# Mutating an antibody Fv against a bacterial TUDOR domain protein

The target is the hypervirulence associated protein TUDOR domain-containing protein from Enterobacterales.

Target sequence, possibly one domain of the protein: MSQKEFAVGDEVTWTSQAQGYEREKTGTVVAVLKPHANFTNKHRESFPDLFKSAGVGYPRDEISYVVSVPQGKTGKAKPKHYWPRTSALKAAK

Starting Fv, with VH and VL each numbered sequentially: VH: QVQLVQSGAEVKKPGSSVKVSCKASGGTFSDYPLHWVRQAPGQGLEWMGIINPGSGKTYYNQRFKGRVTITADESTSTAYMELSSLRSEDTAVYYCARENYEDKKYLGLGVWGQGTLVTVSS VL: DIVMTQTPLSLSVTPGQPASISCRSSQSLEDEFSDDQLHWYLQKPGQSPQLLIYEVSNRFSGVPDRFSGSGSGTDFTLKISRVEAEDVGVYYCMQDLLGPITFGQGTKLEIK

Modelled complex:
Amino acid sequence: MSQKEFAVGDEVTWTSQAQGYEREKTGTVVAVLKPHANFTNKHRESFPDLFKSAGVGYPRDEISYVVSVPQGKTGKAKPKHYWPRTSALKAAK
Amino acid sequence: QVQLVQSGAEVKKPGSSVKVSCKASGGTFSDYPLHWVRQAPGQGLEWMGIINPGSGKTYYNQRFKGRVTITADESTSTAYMELSSLRSEDTAVYYCARENYEDKKYLGLGVWGQGTLVTVSS
Amino acid sequence: DIVMTQTPLSLSVTPGQPASISCRSSQSLEDEFSDDQLHWYLQKPGQSPQLLIYEVSNRFSGVPDRFSGSGSGTDFTLKISRVEAEDVGVYYCMQDLLGPITFGQGTKLEIK
């Protein structure tokens, strides 16, 4: 049993590699997608940056999460939204 | 106006493969997911899978997994559906259909190709 | 997979009279925002399917207002207030809440 479950409002972290470096991102869960769920119009309206003209991807066979990450030095810029793999997510400390 | 034009009818023998094309015109090919749906004679609609033409990512109905491959060629604005190991029950009209959006709102599958009849007979 | 069940499978209607088609899903089509992901398509004889109604009750562009949709959860209805000759064809409900996308069996509408 390796699957973690988060709820809307939970703070999470994950790391990604960019140009050979690990970069940690921390954000807040803003949507929970059931296994096999498609994104809906409310998702598209709420997180427009996630839905570029090329789309965001297709249903996953596990529960997954949209994460909002504050932007800018003060956090007042529009947040950026991510759909990381669930296995990469950890609860923030 | 977006139009989807499909390749012509095909007659195939069991065990062979078919590759149906779907060419988009009058719109941005890479911006919208494209679906494949089939309809056996006198039967209802059966969803086969979807491709995001920009990324090439696909999601298949598990009923067809292992036999269906959907691809896209951005340079020609053409998507392809290949179905292998054909059986007589694969005889159907195969449709491509594009997702429609208005002000970033998904409206459903609003643009359909004309359909391609594939007949599998021994 | 979500099973979509339509009733009736065939409907014969006198022109000018109303028609009603039921669609039931094997599980709720309600998303996390309380919106139901249920859509209706019409396939006229010899034609490709065409979108009629998206998200239960919203008519697609160019669809006459004699078509209306209603319902929630697992029970949905398409109504035609006054059937016209051009309405002949097979009507399908469809869900895209969960992959794979699934259609009802279809309801064939004919004119008496």

All structures and binding effects here are model predictions, so experiments might show something different.

## Round 1: VH I51L and VL F33N

VH I51, in CDR-H2, only grazes target Y58, while VL F33, in CDR-L1, rests against target K42 and H43. The binder with I51L and F33N is predicted to fall far short of the starting design, and both mutations are dropped.

No reliable pose emerges, so the new contacts are unknown. Losing the aromatic ring is a plausible cause, but the two mutations cannot be judged separately here.

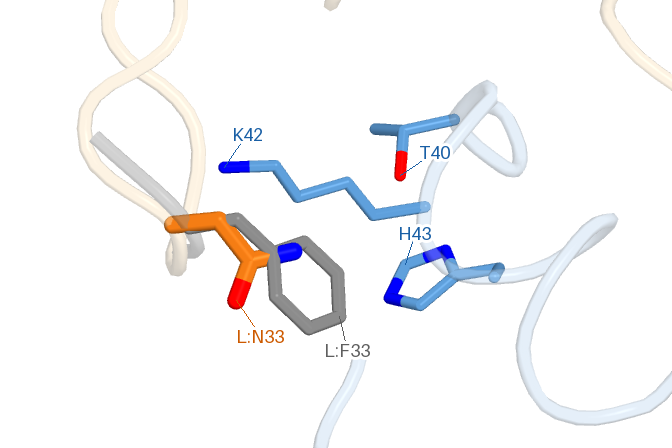
VL F33N beside target T40, K42 and H43, with the old side chain gray, the new one orange and target residues blue. Here and below, any dashes link polar atoms that lie close in one sampled model; the text follows the consensus of the predictions, so the two can differ.

## Round 2: VH N52L

VH N52, in CDR-H2, lies against target Y58 and hydrogen bonds to it through its own backbone. Adding N52L should leave predicted binding about the same, so the starting design stays.

The leucine touches target G57 instead, and VH P33 also loses its contact with Y58. The new packing may roughly offset what is lost.

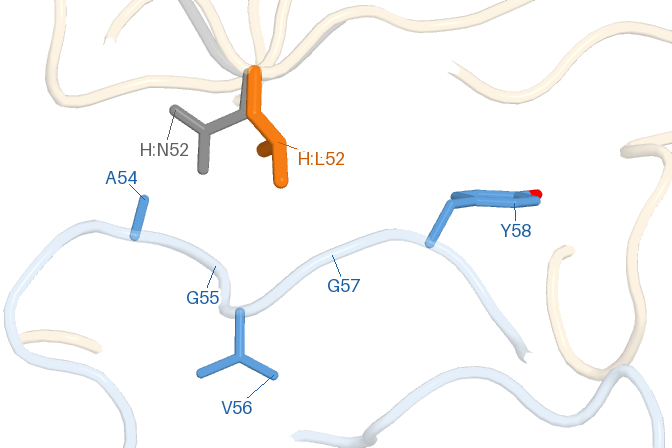
VH N52L beside the target stretch from A54 to Y58.

## Round 3: VL G99Y

VL G99, in CDR-L3, shares a backbone-to-backbone hydrogen bond with target H36. G99Y appears to improve predicted binding, and this variant becomes the best design so far.

The tyrosine keeps that bond and adds packing against target N38 and P59. Glycine has no side chain to cover this surface, so filling the space probably explains the gain. It comes even though target Y58 loses its contact with VH P33 and its hydrogen bond with VH N52.

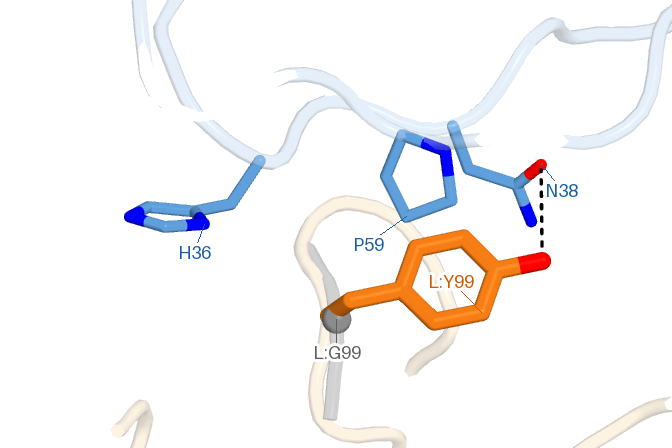
VL G99Y with target H36, N38 and P59.

## Round 4: VH K105Y and VL L97S

VH K105, in CDR-H3, touches target N41, and VL L97, in CDR-L3, pairs its backbone with that of target N38. The binder with K105Y and L97S is predicted to roughly match the best design so far, and neither mutation is kept.

Both new residues repeat the old contacts. Elsewhere, VL F33 and E55 gain some packing and VH Y106 loses some. A bond between backbones needs no particular side chain, which may be why serine can stand in for leucine.

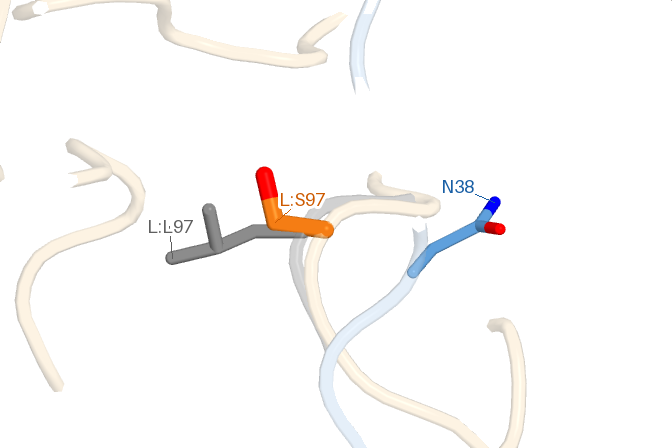
VL L97S next to target N38.

## Round 5: VH Y59S and VL D35A

VH Y59, in CDR-H2, hydrogen bonds to target H36 and leans on P59. VL D35, in CDR-L1, lies against target K42 and forms a salt bridge with it. Adding Y59S and D35A is expected to tighten binding, and both are carried forward.

The serine contacts target Y58, while the alanine still touches K42 without the salt bridge. VH N52 regains its hydrogen bond to target Y58, and VL F33 reaches target F47. Smaller side chains may let neighboring residues settle more favorably, though neither mutation can take the credit alone.

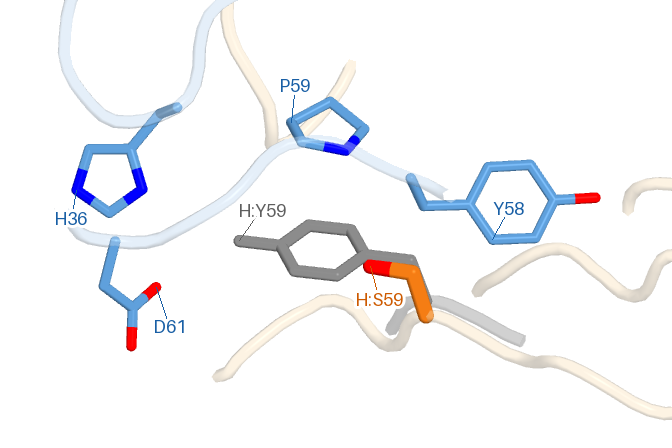
VH Y59S among target H36, Y58, P59 and D61.

## Round 6: VL Q37D

VL Q37, in CDR-L1, sits against target T40. Q37D appears to impair modelled binding, so the glutamine stays.

The shorter aspartate hardly reaches T40. Nearby, VL F33 loses target F47, and VL E32 trades contacts with target A31 and V32 for a hydrogen bond to H43. Less reach and another negative charge in an already acidic loop may unsettle its fit.

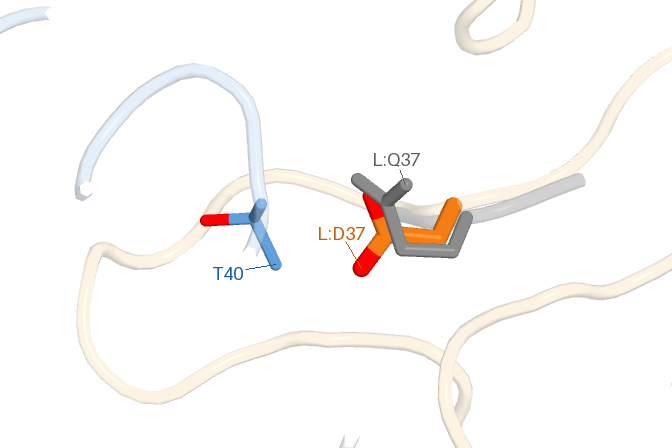
VL Q37D next to target T40.

## Round 7: VH I50W

VH I50, in CDR-H2, presses against target Y58. The binder with I50W is predicted to underperform the best design so far and is set aside.

The tryptophan spreads across target G57, Y58 and P59, and other VH residues gain contacts with target A54 and G55. However, Y58 loses its hydrogen bond with VH N52 and its packing with VH S59. The bulky ring probably disturbs the arrangement around Y58, so touching more residues need not mean fitting better.

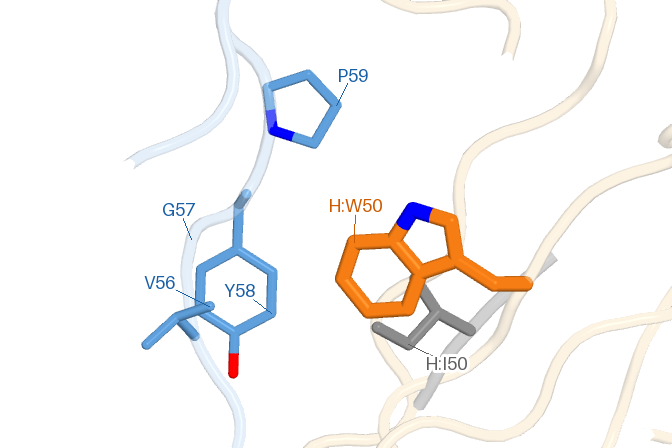
VH I50W with target V56, G57, Y58 and P59.

## Round 8: VL L98V and VL Y99Q

In CDR-L3, VL L98 touches target A37, while VL Y99 bonds to the backbone of target H36 and covers N38 and P59. Adding L98V and Y99Q should weaken predicted binding, and the pair is dropped.

The valine touches target H36 and A37. The glutamine keeps the backbone bond and the P59 contact, and hydrogen bonds to N38. These contacts look reasonable and do not explain the decline.

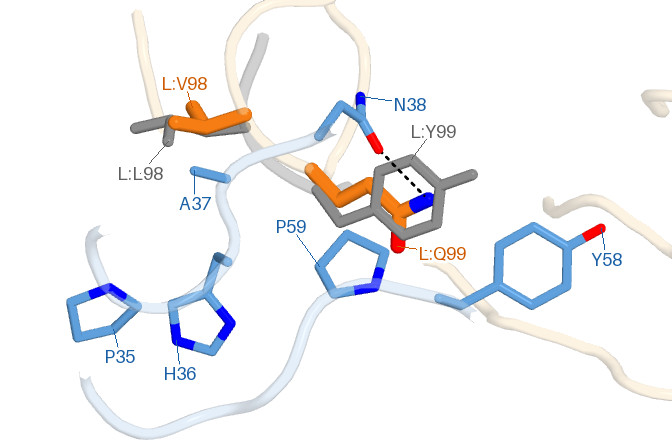
VL L98V and Y99Q with target P35 through N38, Y58 and P59.

## Round 9: VH P33V and VH K57A

VH P33, in CDR-H1, only brushes target Y58, whereas VH K57, in CDR-H2, lies against it. Together, P33V and K57A appear to impair predicted binding, and neither is kept.

The valine makes faint contact with target A54, and the alanine still touches Y58. Trimming lysine's long chain or removing proline's rigidity could be costly, but the contacts give no clear cause.

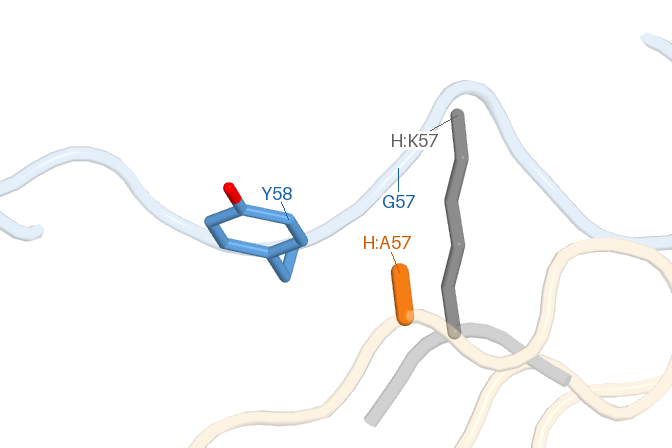
VH K57A beside target G57 and Y58.

## Round 10: VL Y99Q

This time Y99Q comes alone, replacing the VL tyrosine that bonds to target H36 and covers N38 and P59. The binder with Y99Q is predicted to be about level with the best design so far, which keeps its tyrosine.

The glutamine preserves the backbone bond and the packing on P59, suggesting that reach matters more here than an aromatic ring. The decline in round 8 therefore points to VL L98V, either alone or in combination with Y99Q.

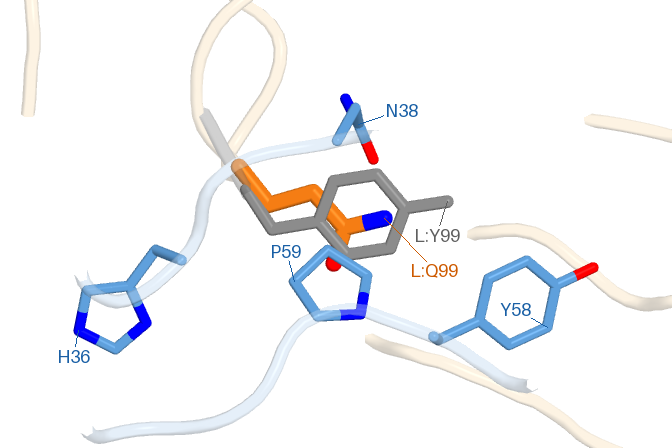
VL Y99Q with target H36, N38, Y58 and P59.

## Round 11: VH N52V and VH K104H

VH N52 both touches and hydrogen bonds to target Y58, while VH K104, in CDR-H3, just skims target R44. Adding N52V and K104H is expected to weaken binding, so both are discarded.

The valine scarcely meets target G57, and the histidine remains at the edge of R44. VH I50 loses target Y58, and VH K57 comes near target R85, another positive charge. A looser hold on Y58 and charge repulsion may both contribute. Since N52L is tolerated in round 2, losing the asparagine is not clearly the cause.

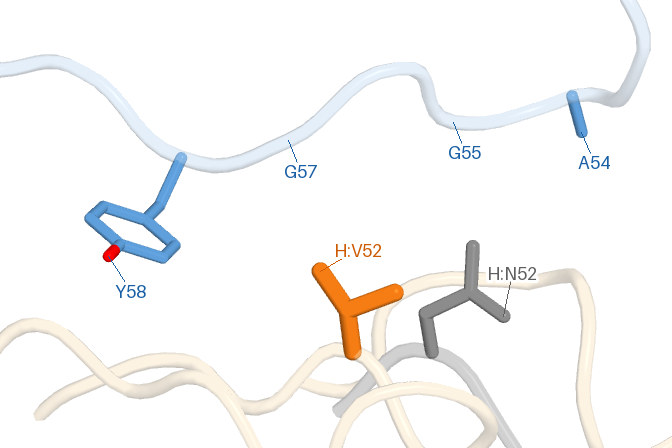
VH N52V with target A54, G55, G57 and Y58.

## Round 12: VH P33D and VH L107E

VH P33 has only a glancing contact with target Y58, and VH L107, in CDR-H3, has no lasting contact with the target. P33D and L107E appear to improve predicted binding, and both join the best design so far.

The aspartate hydrogen bonds to Y58 and lies against it, while the glutamate makes no consistent contact. VL Y99 now also reaches target Y58, though VH K105 leaves target N41. A carboxylate is a good partner for a tyrosine hydroxyl, which offers one explanation, but an indirect effect of L107E cannot be excluded.

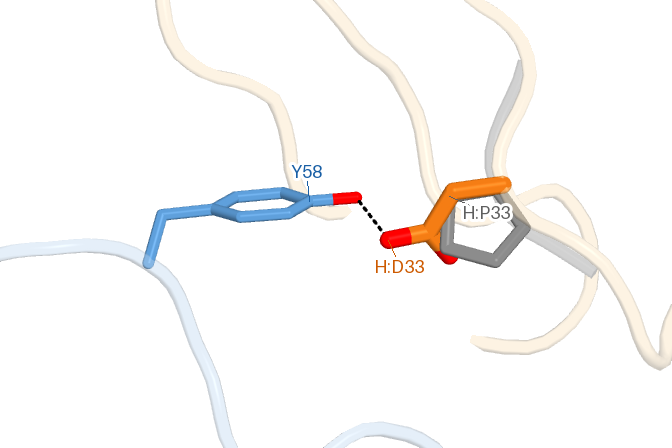
VH P33D next to target Y58.

## Round 13: VH Y101D

VH Y101, in CDR-H3, makes only slight contact with target R44. The binder with Y101D is predicted to trail the best design so far by a wide margin, so the tyrosine stays.

The aspartate finds no stable partner on the target. So small a change in contacts does not explain so large a loss. The ring may support the shape of CDR-H3, or the loop may tolerate another negative charge poorly.

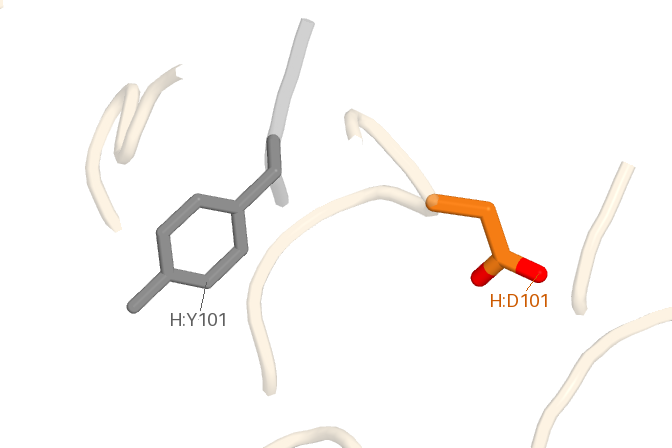
VH Y101D with the old binder laid onto the new pose and no target residue close enough to draw.

## Round 14: VL D31L and VL L97F

VL D31, in CDR-L1, touches and hydrogen bonds to target T40, and VL L97 has its backbone bond with target N38. Adding D31L and L97F should make modelled binding weaker, and neither is carried forward.

The phenylalanine keeps the backbone bond, but the new leucine no longer engages the target, and several other contacts shift. Leucine's side chain cannot hydrogen bond to a threonine hydroxyl, so that loss is a likely cause, although L97F may contribute.

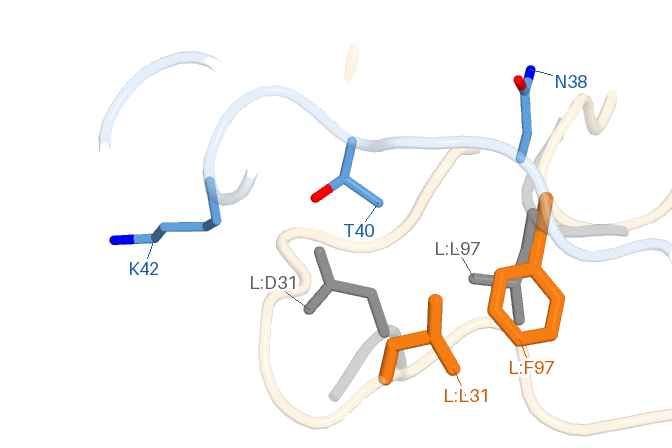
VL D31L and L97F with target N38, T40 and K42.

## Round 15: VL D96L

VL D96, in CDR-L3, hydrogen bonds through its backbone to target N38. D96L appears to impair predicted binding severely and is rejected.

The variant cannot be placed on the target with confidence. Leucine could in principle make the same backbone bond, so the aspartate side chain may instead help hold the loop in shape.

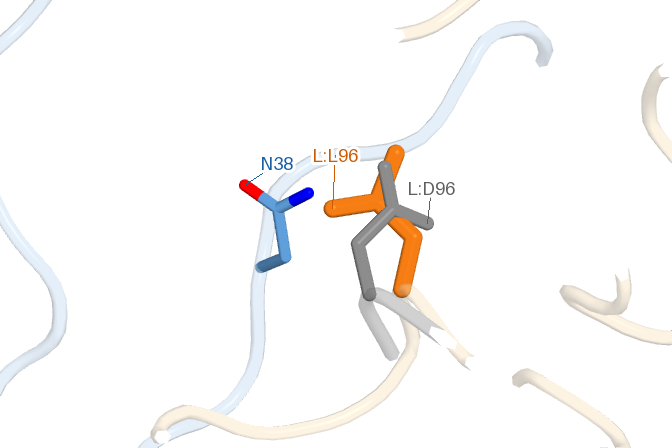
VL D96L next to target N38.

## Round 16: VL F33D

VL F33 nestles against target K42, H43 and F47. The binder with F33D is predicted to perform far below the best design so far, and the phenylalanine is retained.

The aspartate touches only K42, and VL A35 loses its own contact with that lysine. An acid might seem suited to a nearby lysine, but this patch apparently favors a broad nonpolar face. That reading also fits round 1, where F33N accompanies a large loss.

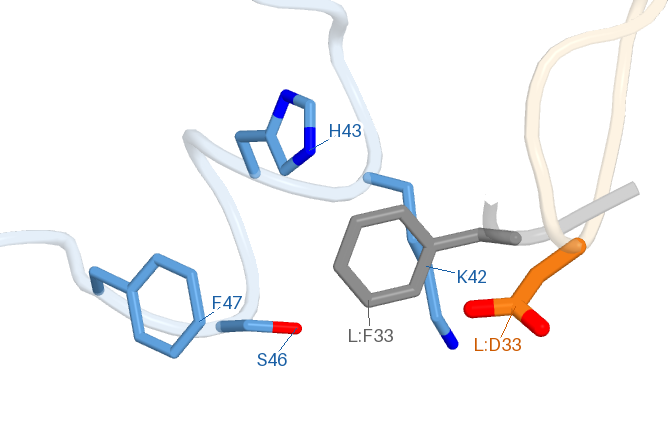
VL F33D with target K42, H43, S46 and F47.

## Round 17: VL D31Q and VL L98K

VL D31 holds target T40 through packing and a hydrogen bond, and VL L98 covers target A37. Adding D31Q and L98K is expected to make binding much weaker, so both are dropped.

There is no trustworthy pose to inspect. Glutamine may not reproduce the bond to T40, and lysine brings a charge to a small nonpolar contact. Either or both could be responsible.

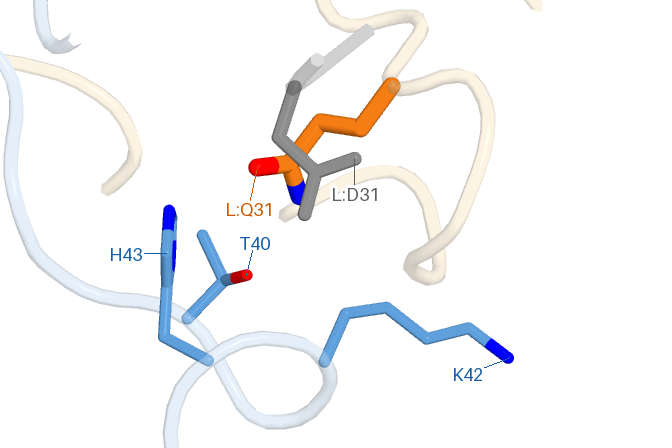
VL D31Q, with the variant laid onto the earlier design's pose, beside target T40, K42 and H43.

## Round 18: VH I50E

VH I50 offers a nonpolar surface to target Y58. I50E appears to impair computed binding greatly, and the isoleucine stays.

The model gives no dependable pose. Burying a charge here, with VH D33 already beside the same tyrosine, is probably costly. Together with I50W, this suggests a need for a hydrophobic side chain of moderate size.

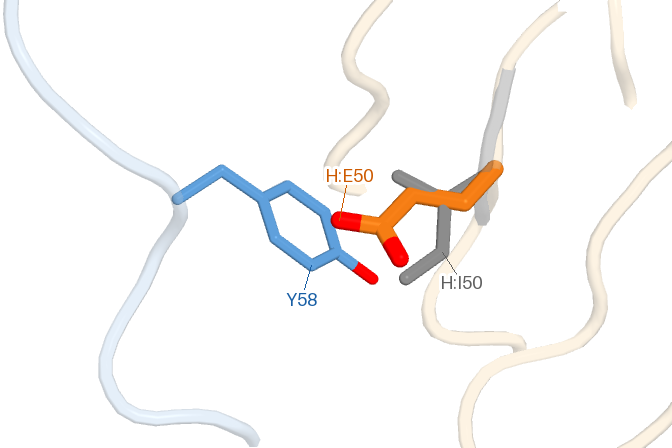
VH I50E, with the variant laid onto the earlier design's pose, beside target Y58.

## The final design

The best design overall comes from round 12 and carries VH P33D, Y59S and L107E with VL D35A and G99Y. It is predicted to bind far better than the starting Fv, and its interface is modelled with confidence.

Final sequence: VH: QVQLVQSGAEVKKPGSSVKVSCKASGGTFSDYDLHWVRQAPGQGLEWMGIINPGSGKTSYNQRFKGRVTITADESTSTAYMELSSLRSEDTAVYYCARENYEDKKYEGLGVWGQGTLVTVSS VL: DIVMTQTPLSLSVTPGQPASISCRSSQSLEDEFSADQLHWYLQKPGQSPQLLIYEVSNRFSGVPDRFSGSGSGTDFTLKISRVEAEDVGVYYCMQDLLYPITFGQGTKLEIK

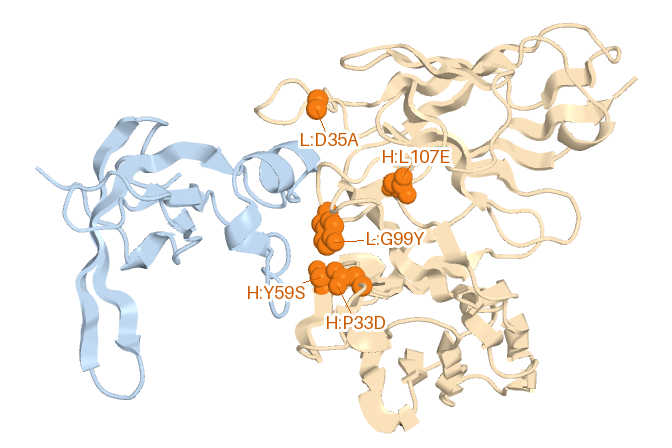
The final complex, with the target pale blue, the binder pale orange and side chains that differ from the start as orange spheres.

## What this target wants from a binder

The predictions favor a close fit around target Y58, supplied by VH D33, I50, N52, K57 and S59 and by VL Y99. VH 50 does best with a medium nonpolar side chain. An acid at VH 33 and a small residue at VH 59 each belong to a favorable pair of mutations, though neither is tested alone.

Along target H36 to N38, the predictions favor backbone hydrogen bonds from VL 96, 97 and 99. VL 99 benefits from a side chain that reaches target P59, whether tyrosine or glutamine. Aspartate is preferred at VL 96, and probably leucine at VL 98.

Around target T40 to F47, they favor an aromatic ring at VL 33, glutamine at VL 37 and probably aspartate at VL 31. VL E55 and VH Y106 add hydrogen bonds to target N41, while the salt bridge from VL 35 to target K42 seems dispensable.

The changes to avoid, on these predictions, are bulk or negative charge at VH 50, a small polar residue at VL 33, and an acid at VL 37. VH Y101 and VL D96 are also best preserved, since replacing them costs far more than their direct contacts suggest.